A minibinder against a pentapeptide repeat protein

The starting design was a minibinder of 79 residues, modelled with two of its strands lying along the target, a pentapeptide repeat-containing protein from Streptomyces.

Starting design: MEVLDSAIIKLTKKAAGNLVRGTFRDPELPEPATVEVGFDEETDEFIVRADGVDSGLVIRIEELTEDSLTLSIELFRRQ

Target: MLDDVLFEGCKLDFTTFEKVRATGPVAFISCVLTEATFTDCDLSDAVFTDCTLRLTEFGAGRYRNTDFRENDLSQICGVANLAKVRIDPGQQSALAEALVNELDITIGDD

Co-folded model of the target and the binder:
Amino acid sequence: MLDDVLFEGCKLDFTTFEKVRATGPVAFISCVLTEATFTDCDLSDAVFTDCTLRLTEFGAGRYRNTDFRENDLSQICGVANLAKVRIDPGQQSALAEALVNELDITIGDD
Amino acid sequence: MEVLDSAIIKLTKKAAGNLVRGTFRDPELPEPATVEVGFDEETDEFIVRADGVDSGLVIRIEELTEDSLTLSIELFRRQ
């Protein structure tokens, strides 16, 4: 786990990360990932910190122990793929909001 | 979706200069997209700094070893 790749301060709006598989974990720190997509990636043990994750899609892949603490998760897509990730307790409602929006669930009276 | 530009970026940690930079141009935008790869000897990490501007990038890690990082970068026109 000593051969890390760090994406630092990147503006990666609309970017697709495809088949990101590394011998060590990757980290994204202070990146703008608005409408970016991760597809067919192994993000096990990856870290996202202080990122803009608006409409960021986490597609099919591996996410064991991926650390999403210190991010606003309320607008991500692909929540159903994020098995075994790490969040803080304060992020639970944001993650639920993302899932409700993705599934187009109606809340309240209509 | 049309590939407008592409490159392979490889940095070995023994390379002089310790920084490789690619630029990727969309003629409809005033500034090119850029991807820089460097190596930080204090943290023993490859550092990527990228600015895709308003263009779409596709980024793949083709190889990561103790001594090198190879990225495949493609630029697409965003719809």

Binder strand 4 made backbone hydrogen bonds, through Phe46, Val48 and Ala50, with the target's Asp4, Leu6, Glu8 and Lys11. Strand 5 did likewise, through Leu57 and Ile59, with the target's Thr16 and Glu18. Two binder arginines, Arg49 and Arg60, formed salt bridges with target Glu8 and Glu18, respectively. Every structure and effect on binding that we will discuss was computed, and none was measured.

We begin with R49K and A50K, which together were expected to weaken binding greatly. The binder's Arg49 had paired with target Glu8, while Ala50 touched target Cys10 and hydrogen-bonded to Lys11. The variant could not be placed reliably on the target. Lysine preserves the charge at 49 but is much longer than alanine at 50, so crowding was a plausible, untested cause.

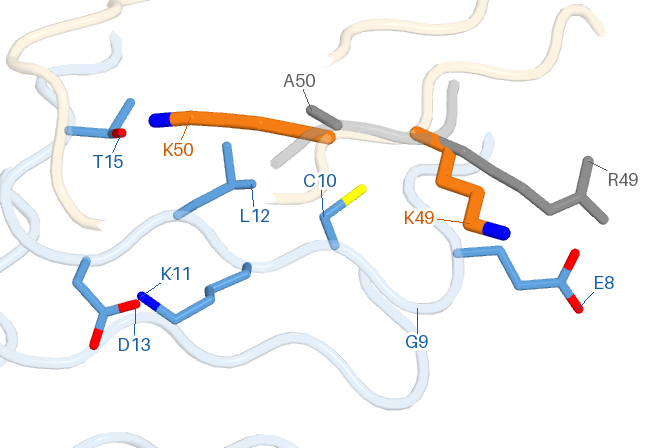
R49K and A50K, overlaid on the earlier pose near target Glu8, Cys10 and Lys11, with old side chains gray, new ones orange and target residues blue. These views use one predicted model apiece and draw its polar contacts as dashes; the text counts only contacts that most of the models share.

With D44E, F46L and L69M, the starting design remained by far the better predicted binder. Leu46 kept the backbone bonds and reached target Leu2, and Met69 still touched target Val5. However, position 44 lost its faint contact with target Asp3, and the binder's Leu64 came away from Val5. These modest shifts did not explain so large a drop.

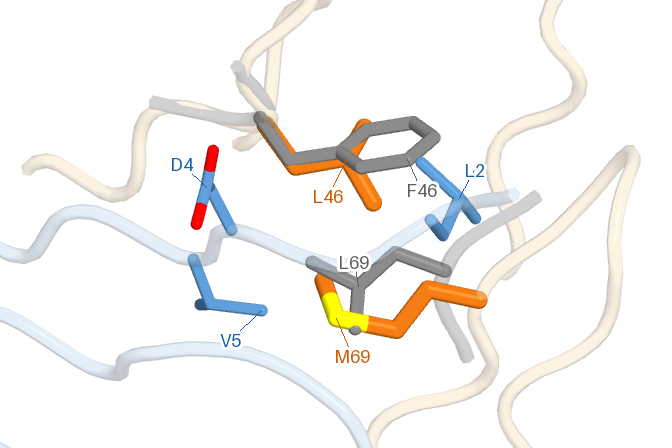
F46L and L69M beside target Leu2, Asp4 and Val5.

Next came R78P, whose predicted binding was on par with that of the starting design. Proline rested against target Phe14 in this binder loop, as arginine had, suggesting that the contact needed no positive charge. We kept Arg78.

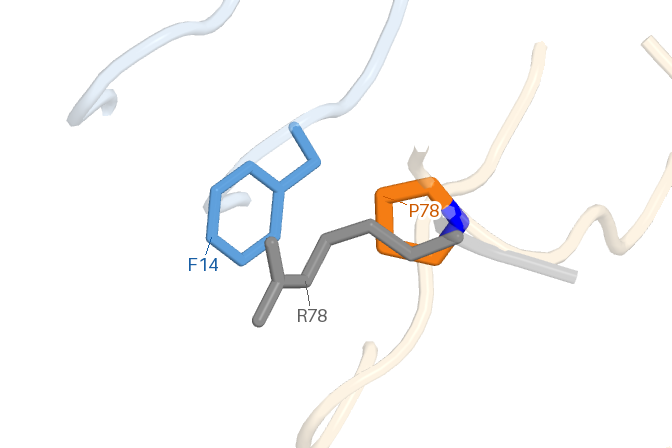
R78P beside target Phe14.

Applied together, I61L and L64I were predicted to benefit binding. In strand 5, position 61 still touched target Val20, and position 64 still touched Val5 and Ala22. Leucine and isoleucine differ only in branching, so a better fit to these hydrophobic residues was possible, though the contacts showed no difference. This became the best design so far.

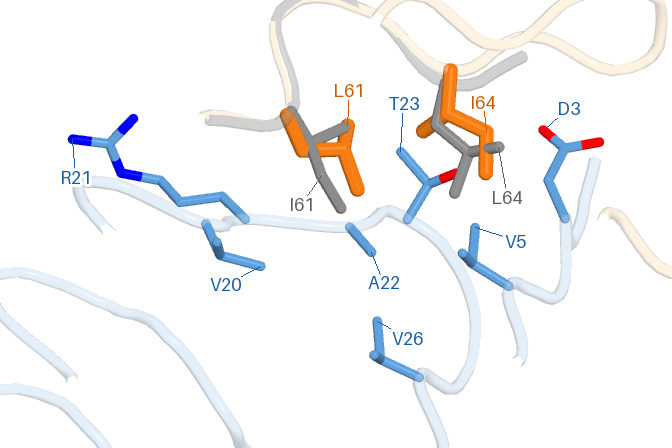
I61L and L64I among target Val5, Val20 and Ala22.

On that background, E45L, I64S and E66D were expected to weaken binding. Leu45 settled against target Asp3 and Asp4. Ser64 kept Ala22 and gained a backbone hydrogen bond to target Thr23, but gave up Val5, while position 66 had no steady contact before or after. The binder's Asp54 also lost a salt bridge with target Lys11. Those losses may have outweighed the gains, and we set the variant aside.

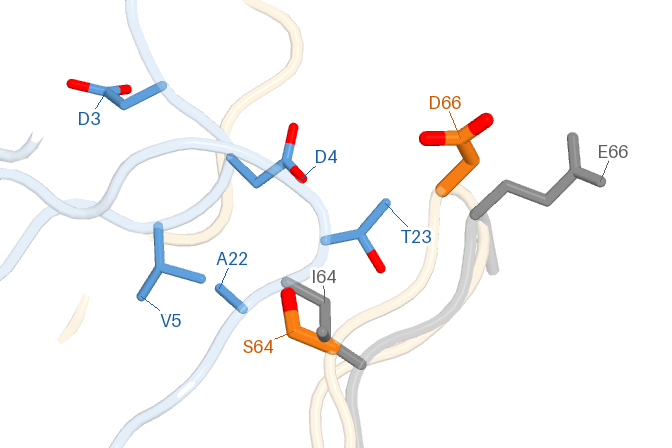
I64S and E66D near target Asp3, Val5, Ala22 and Thr23.

When K13R, G56V and R60H went in, the best design so far stayed well ahead in predicted binding. The binder's Lys13 had no lasting contact, Gly56 grazed target Phe14, and Arg60 paired with target Glu18. No dependable complex emerged. Histidine, shorter and mostly uncharged, would struggle to keep that salt bridge, though the added bulk at 56 could also have mattered.

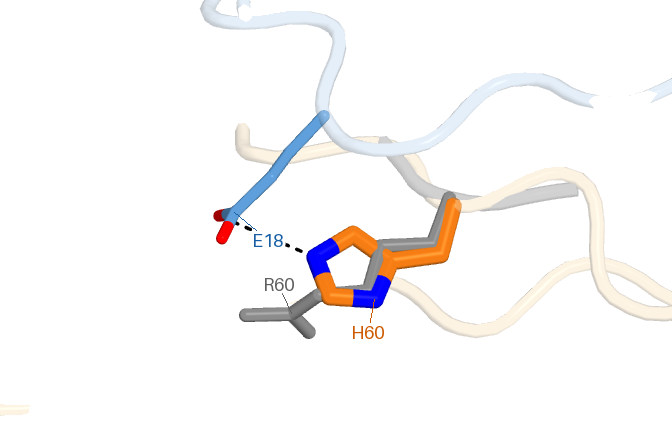
R60H beside target Glu18.

Then we had E66D alone, and its computed binding was stronger than that of the best design so far. Neither acid steadily touched the target from this loop, and elsewhere the binder's Asp54 lost contact with target Phe14. The contacts offered no explanation for the gain. Asp66 was carried forward, alongside Leu61 and Ile64.

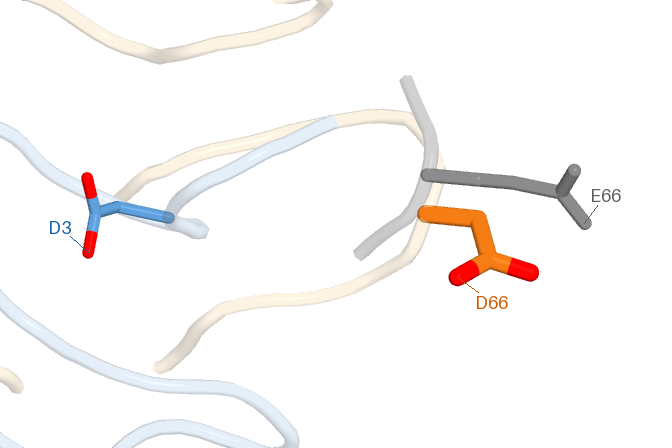
E66D with target Asp3.

R78W was predicted to be highly detrimental. Arginine had lain against target Phe14, but tryptophan found no steady partner, even though aromatic rings often pack well together. Since proline had kept the contact and been tolerated, the large, rigid ring may simply have fitted poorly here.

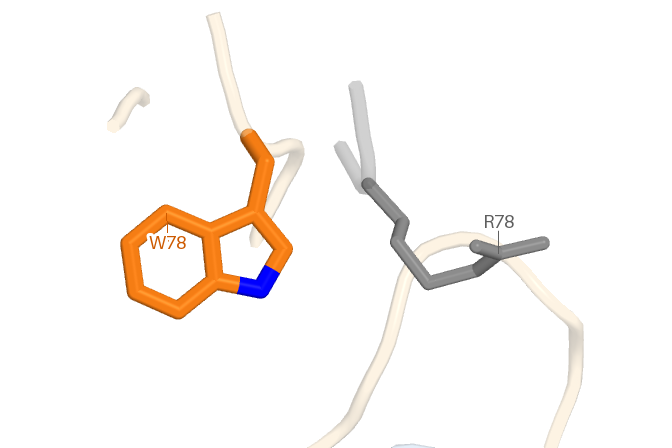
R78W, with the old binder overlaid on the new pose and no target residue near enough to draw.

S55N was expected to leave binding about as it was. The binder's Ser55 had only brushed target Asp13 and Phe14, and asparagine lost even that. Nearby, Leu57 gained a backbone bond to target Thr15, while Ala50 lost touch with target Leu12. This loop position seemed peripheral, and serine stayed.

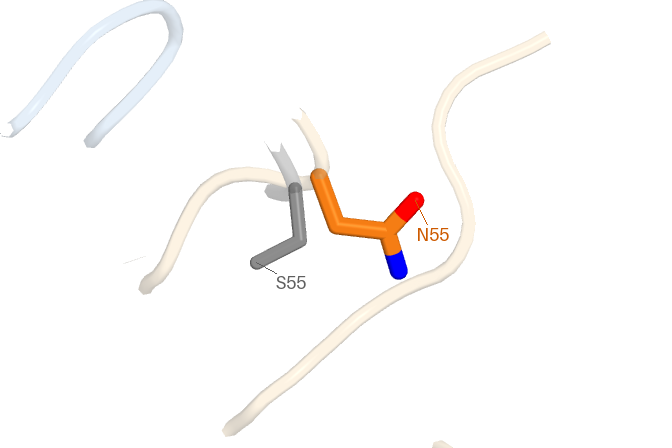
S55N, with no target residue near enough to draw.

With D51S, the best design so far remained much the stronger binder in the model. Asp51, in strand 4, had packed against target Lys11, which serine scarcely reached. A new contact between the binder's Leu61 and target Ala22 did not compensate. An acid beside a lysine is generally favorable, so both reach and charge may have counted, although no salt bridge had been assigned to this pair.

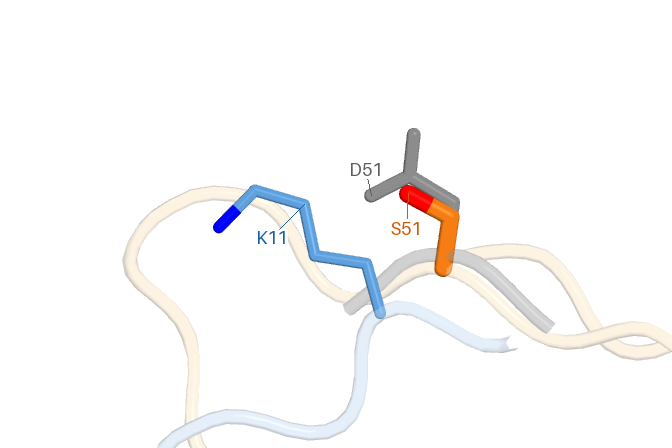
D51S beside target Lys11.

We turn to L61H, whose predicted binding was far weaker than that of the best design so far. Leucine had packed against target Val20, and with histidine the binder had no well-defined position. A polar ring was presumably a poor partner for this hydrophobic spot.

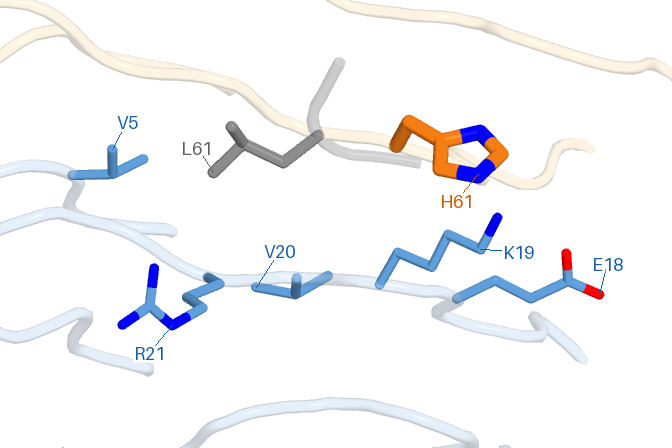
L61H, overlaid on the earlier pose near target Val5, Glu18 and Val20.

Together, E45N, F46Y and R60K were predicted to be detrimental. Asn45 replaced a like-charge encounter with target Asp3 by a hydrogen bond to its backbone. Tyr46 kept the strand pairing and touched target Val5. Lys60 still lay against target Glu18, but without the salt bridge. That loss was the most obvious suspect, though it was not tested separately.

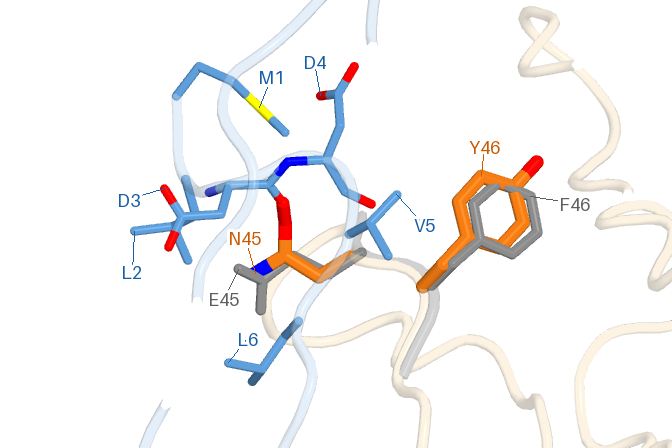
E45N and F46Y along target Asp3, Asp4, Val5 and Leu6.

E45Y, I47L and R60Y were expected to weaken binding sharply. Before the change, the binder's Glu45 sat by target Asp3, Ile47 by Leu6 and Arg60 by Glu18. Afterwards, the model could not settle on a complex. Tyrosine cannot form a salt bridge, and leucine favors strands less than isoleucine does, so several causes were possible.

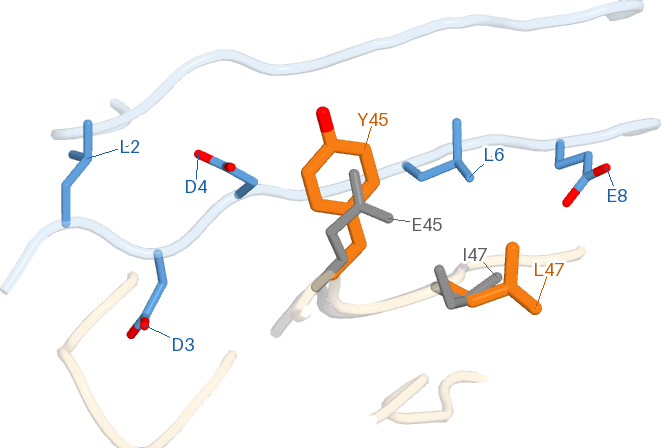
E45Y and I47L near target Asp3, Leu6 and Glu8.

Against F46Y, G52R and D54L, the best design so far kept a wide lead in predicted binding. Phe46 and Gly52 had both made backbone bonds to the target, the latter with Lys11, while Asp54 sat near the like-charged target Asp13. The variant's placement was uncertain. Tyr46 had allowed a defined complex earlier, so suspicion fell on the loop, where arginine removed glycine's flexibility and put positive charge near Lys11.

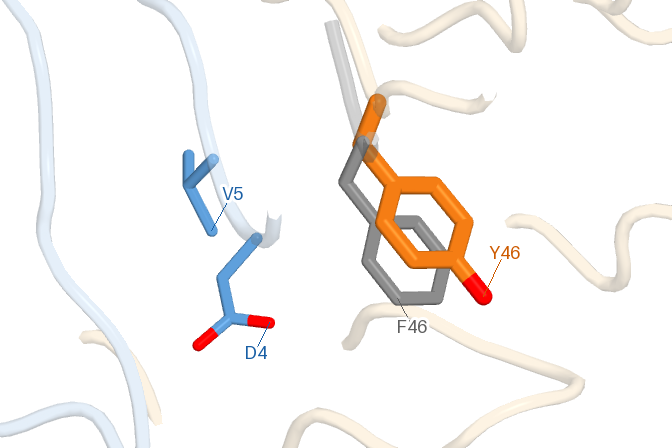
F46Y beside target Asp4 and Val5.

For the variant carrying D44A, R49V and A50L, computed binding was far weaker than for the best design so far. The binder's Asp44 had touched target Met1, Arg49 had paired with Glu8, and Ala50 had fitted against Cys10 and Leu12. No credible binding arrangement remained. Valine could not supply the salt bridge, and leucine may have crowded the space around position 50.

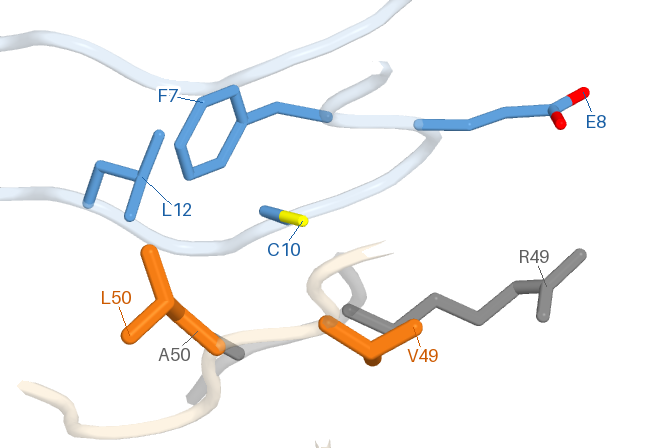
R49V and A50L among target Phe7, Glu8, Cys10 and Leu12.

Applied together, E45L, L61I and I64S were predicted to be beneficial. Leu45 removed the negative charge beside target Asp3 and packed along Asp3, Asp4 and Leu6. Ile61 touched target Arg21 as well as Val20. Ser64 kept Ala22 and hydrogen-bonded with target Asp4 and Thr23, while the binder's Ile59 reached target Leu12. This became the best design so far.

Notice that it differed from the earlier E45L, I64S and E66D variant only in having isoleucine rather than leucine at 61. In the company of Leu45 and Ser64, then, the predictions preferred isoleucine, perhaps because its branching seated strand 5 better.

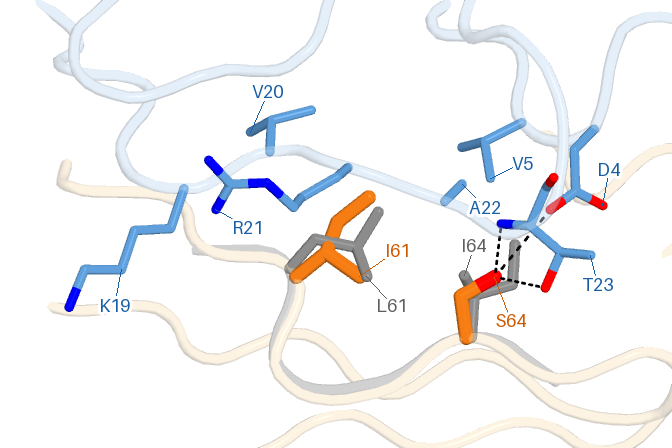
L61I and I64S near target Asp4, Val20, Arg21, Ala22 and Thr23.

From there, A50I, D51S and I61V were expected to weaken binding greatly. The original binder side chains had touched target Cys10 and Leu12, Lys11, and Val20 and Arg21, respectively, and the variant had no trustworthy pose. D51S had already been costly alone, so this told us little about the extra bulk at 50 or the shorter side chain at 61.

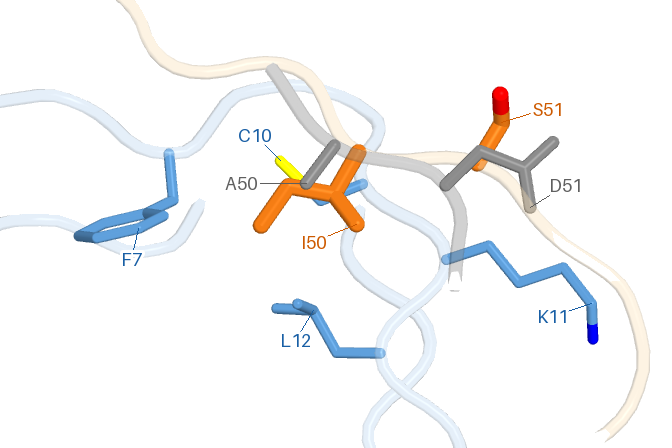
A50I and D51S among target Phe7, Cys10, Lys11 and Leu12.

With F46M and I59L, the best design so far was roughly matched in predicted binding. Both positions kept their backbone bonds. Leu59 held on to target Phe17 and exchanged Leu12 and Thr15 for Phe7. The binder's Ser64 lost hydrogen bonds to target Asp4 and Thr23 without an evident net cost, so those bonds may have been dispensable. Neither mutation was kept.

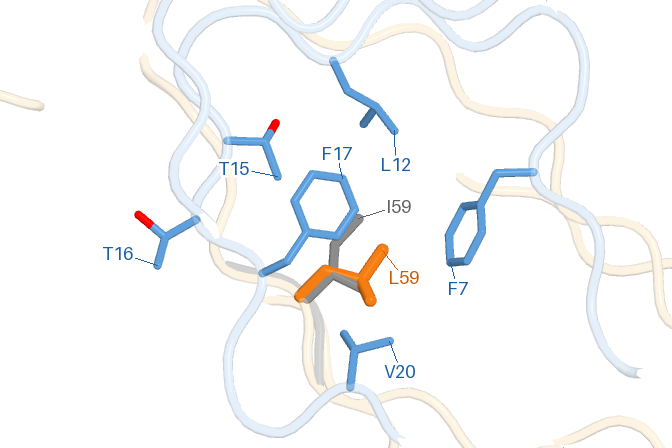
I59L among target Phe7, Leu12, Thr15 and Phe17.

The best design overall was therefore the variant made by E45L, L61I and I64S. With position 61 back to isoleucine, it differed from the start by E45L, L64S and E66D. Its predicted binding was far better than the start's, and its interface was modelled with confidence.

Final design: MEVLDSAIIKLTKKAAGNLVRGTFRDPELPEPATVEVGFDEETDLFIVRADGVDSGLVIRIEESTDDSLTLSIELFRRQ

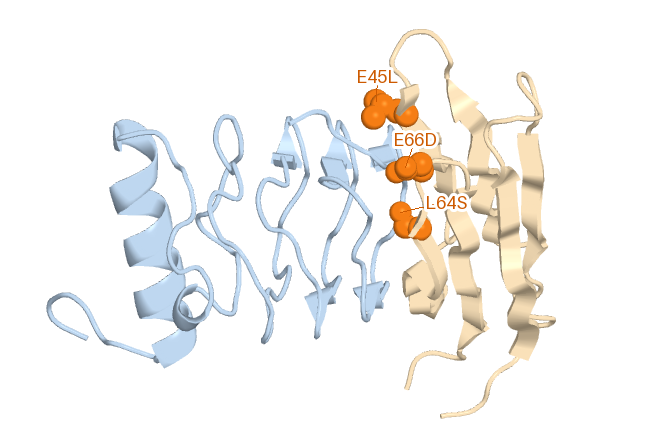
The final complex, with the target pale blue, the binder pale orange and side chains that differ from the start as orange spheres.

So what does this target want? The predictions favored a binder that pairs its backbone with the target along two strands, through Phe46, Val48, Ala50 and the adjoining Gly52 on one side, and Leu57 and Ile59 on the other. They favored aliphatic side chains at binder positions 59 and 61, facing target Phe17 and Val20, and Asp51 against target Lys11. Leu45 near the target's acidic Asp3 and Asp4 was favored together with Ser64 by Thr23, provided position 61 was isoleucine. Asp66 helped for reasons the contacts did not reveal.

The predictions also favored keeping a small Ala50, and Arg49 and Arg60 opposite target Glu8 and Glu18. Every variant that changed them fared worse, though each carried other mutations too. The clearest things to avoid, each strongly disfavored on its own, were serine at 51, histidine at 61 and tryptophan at 78.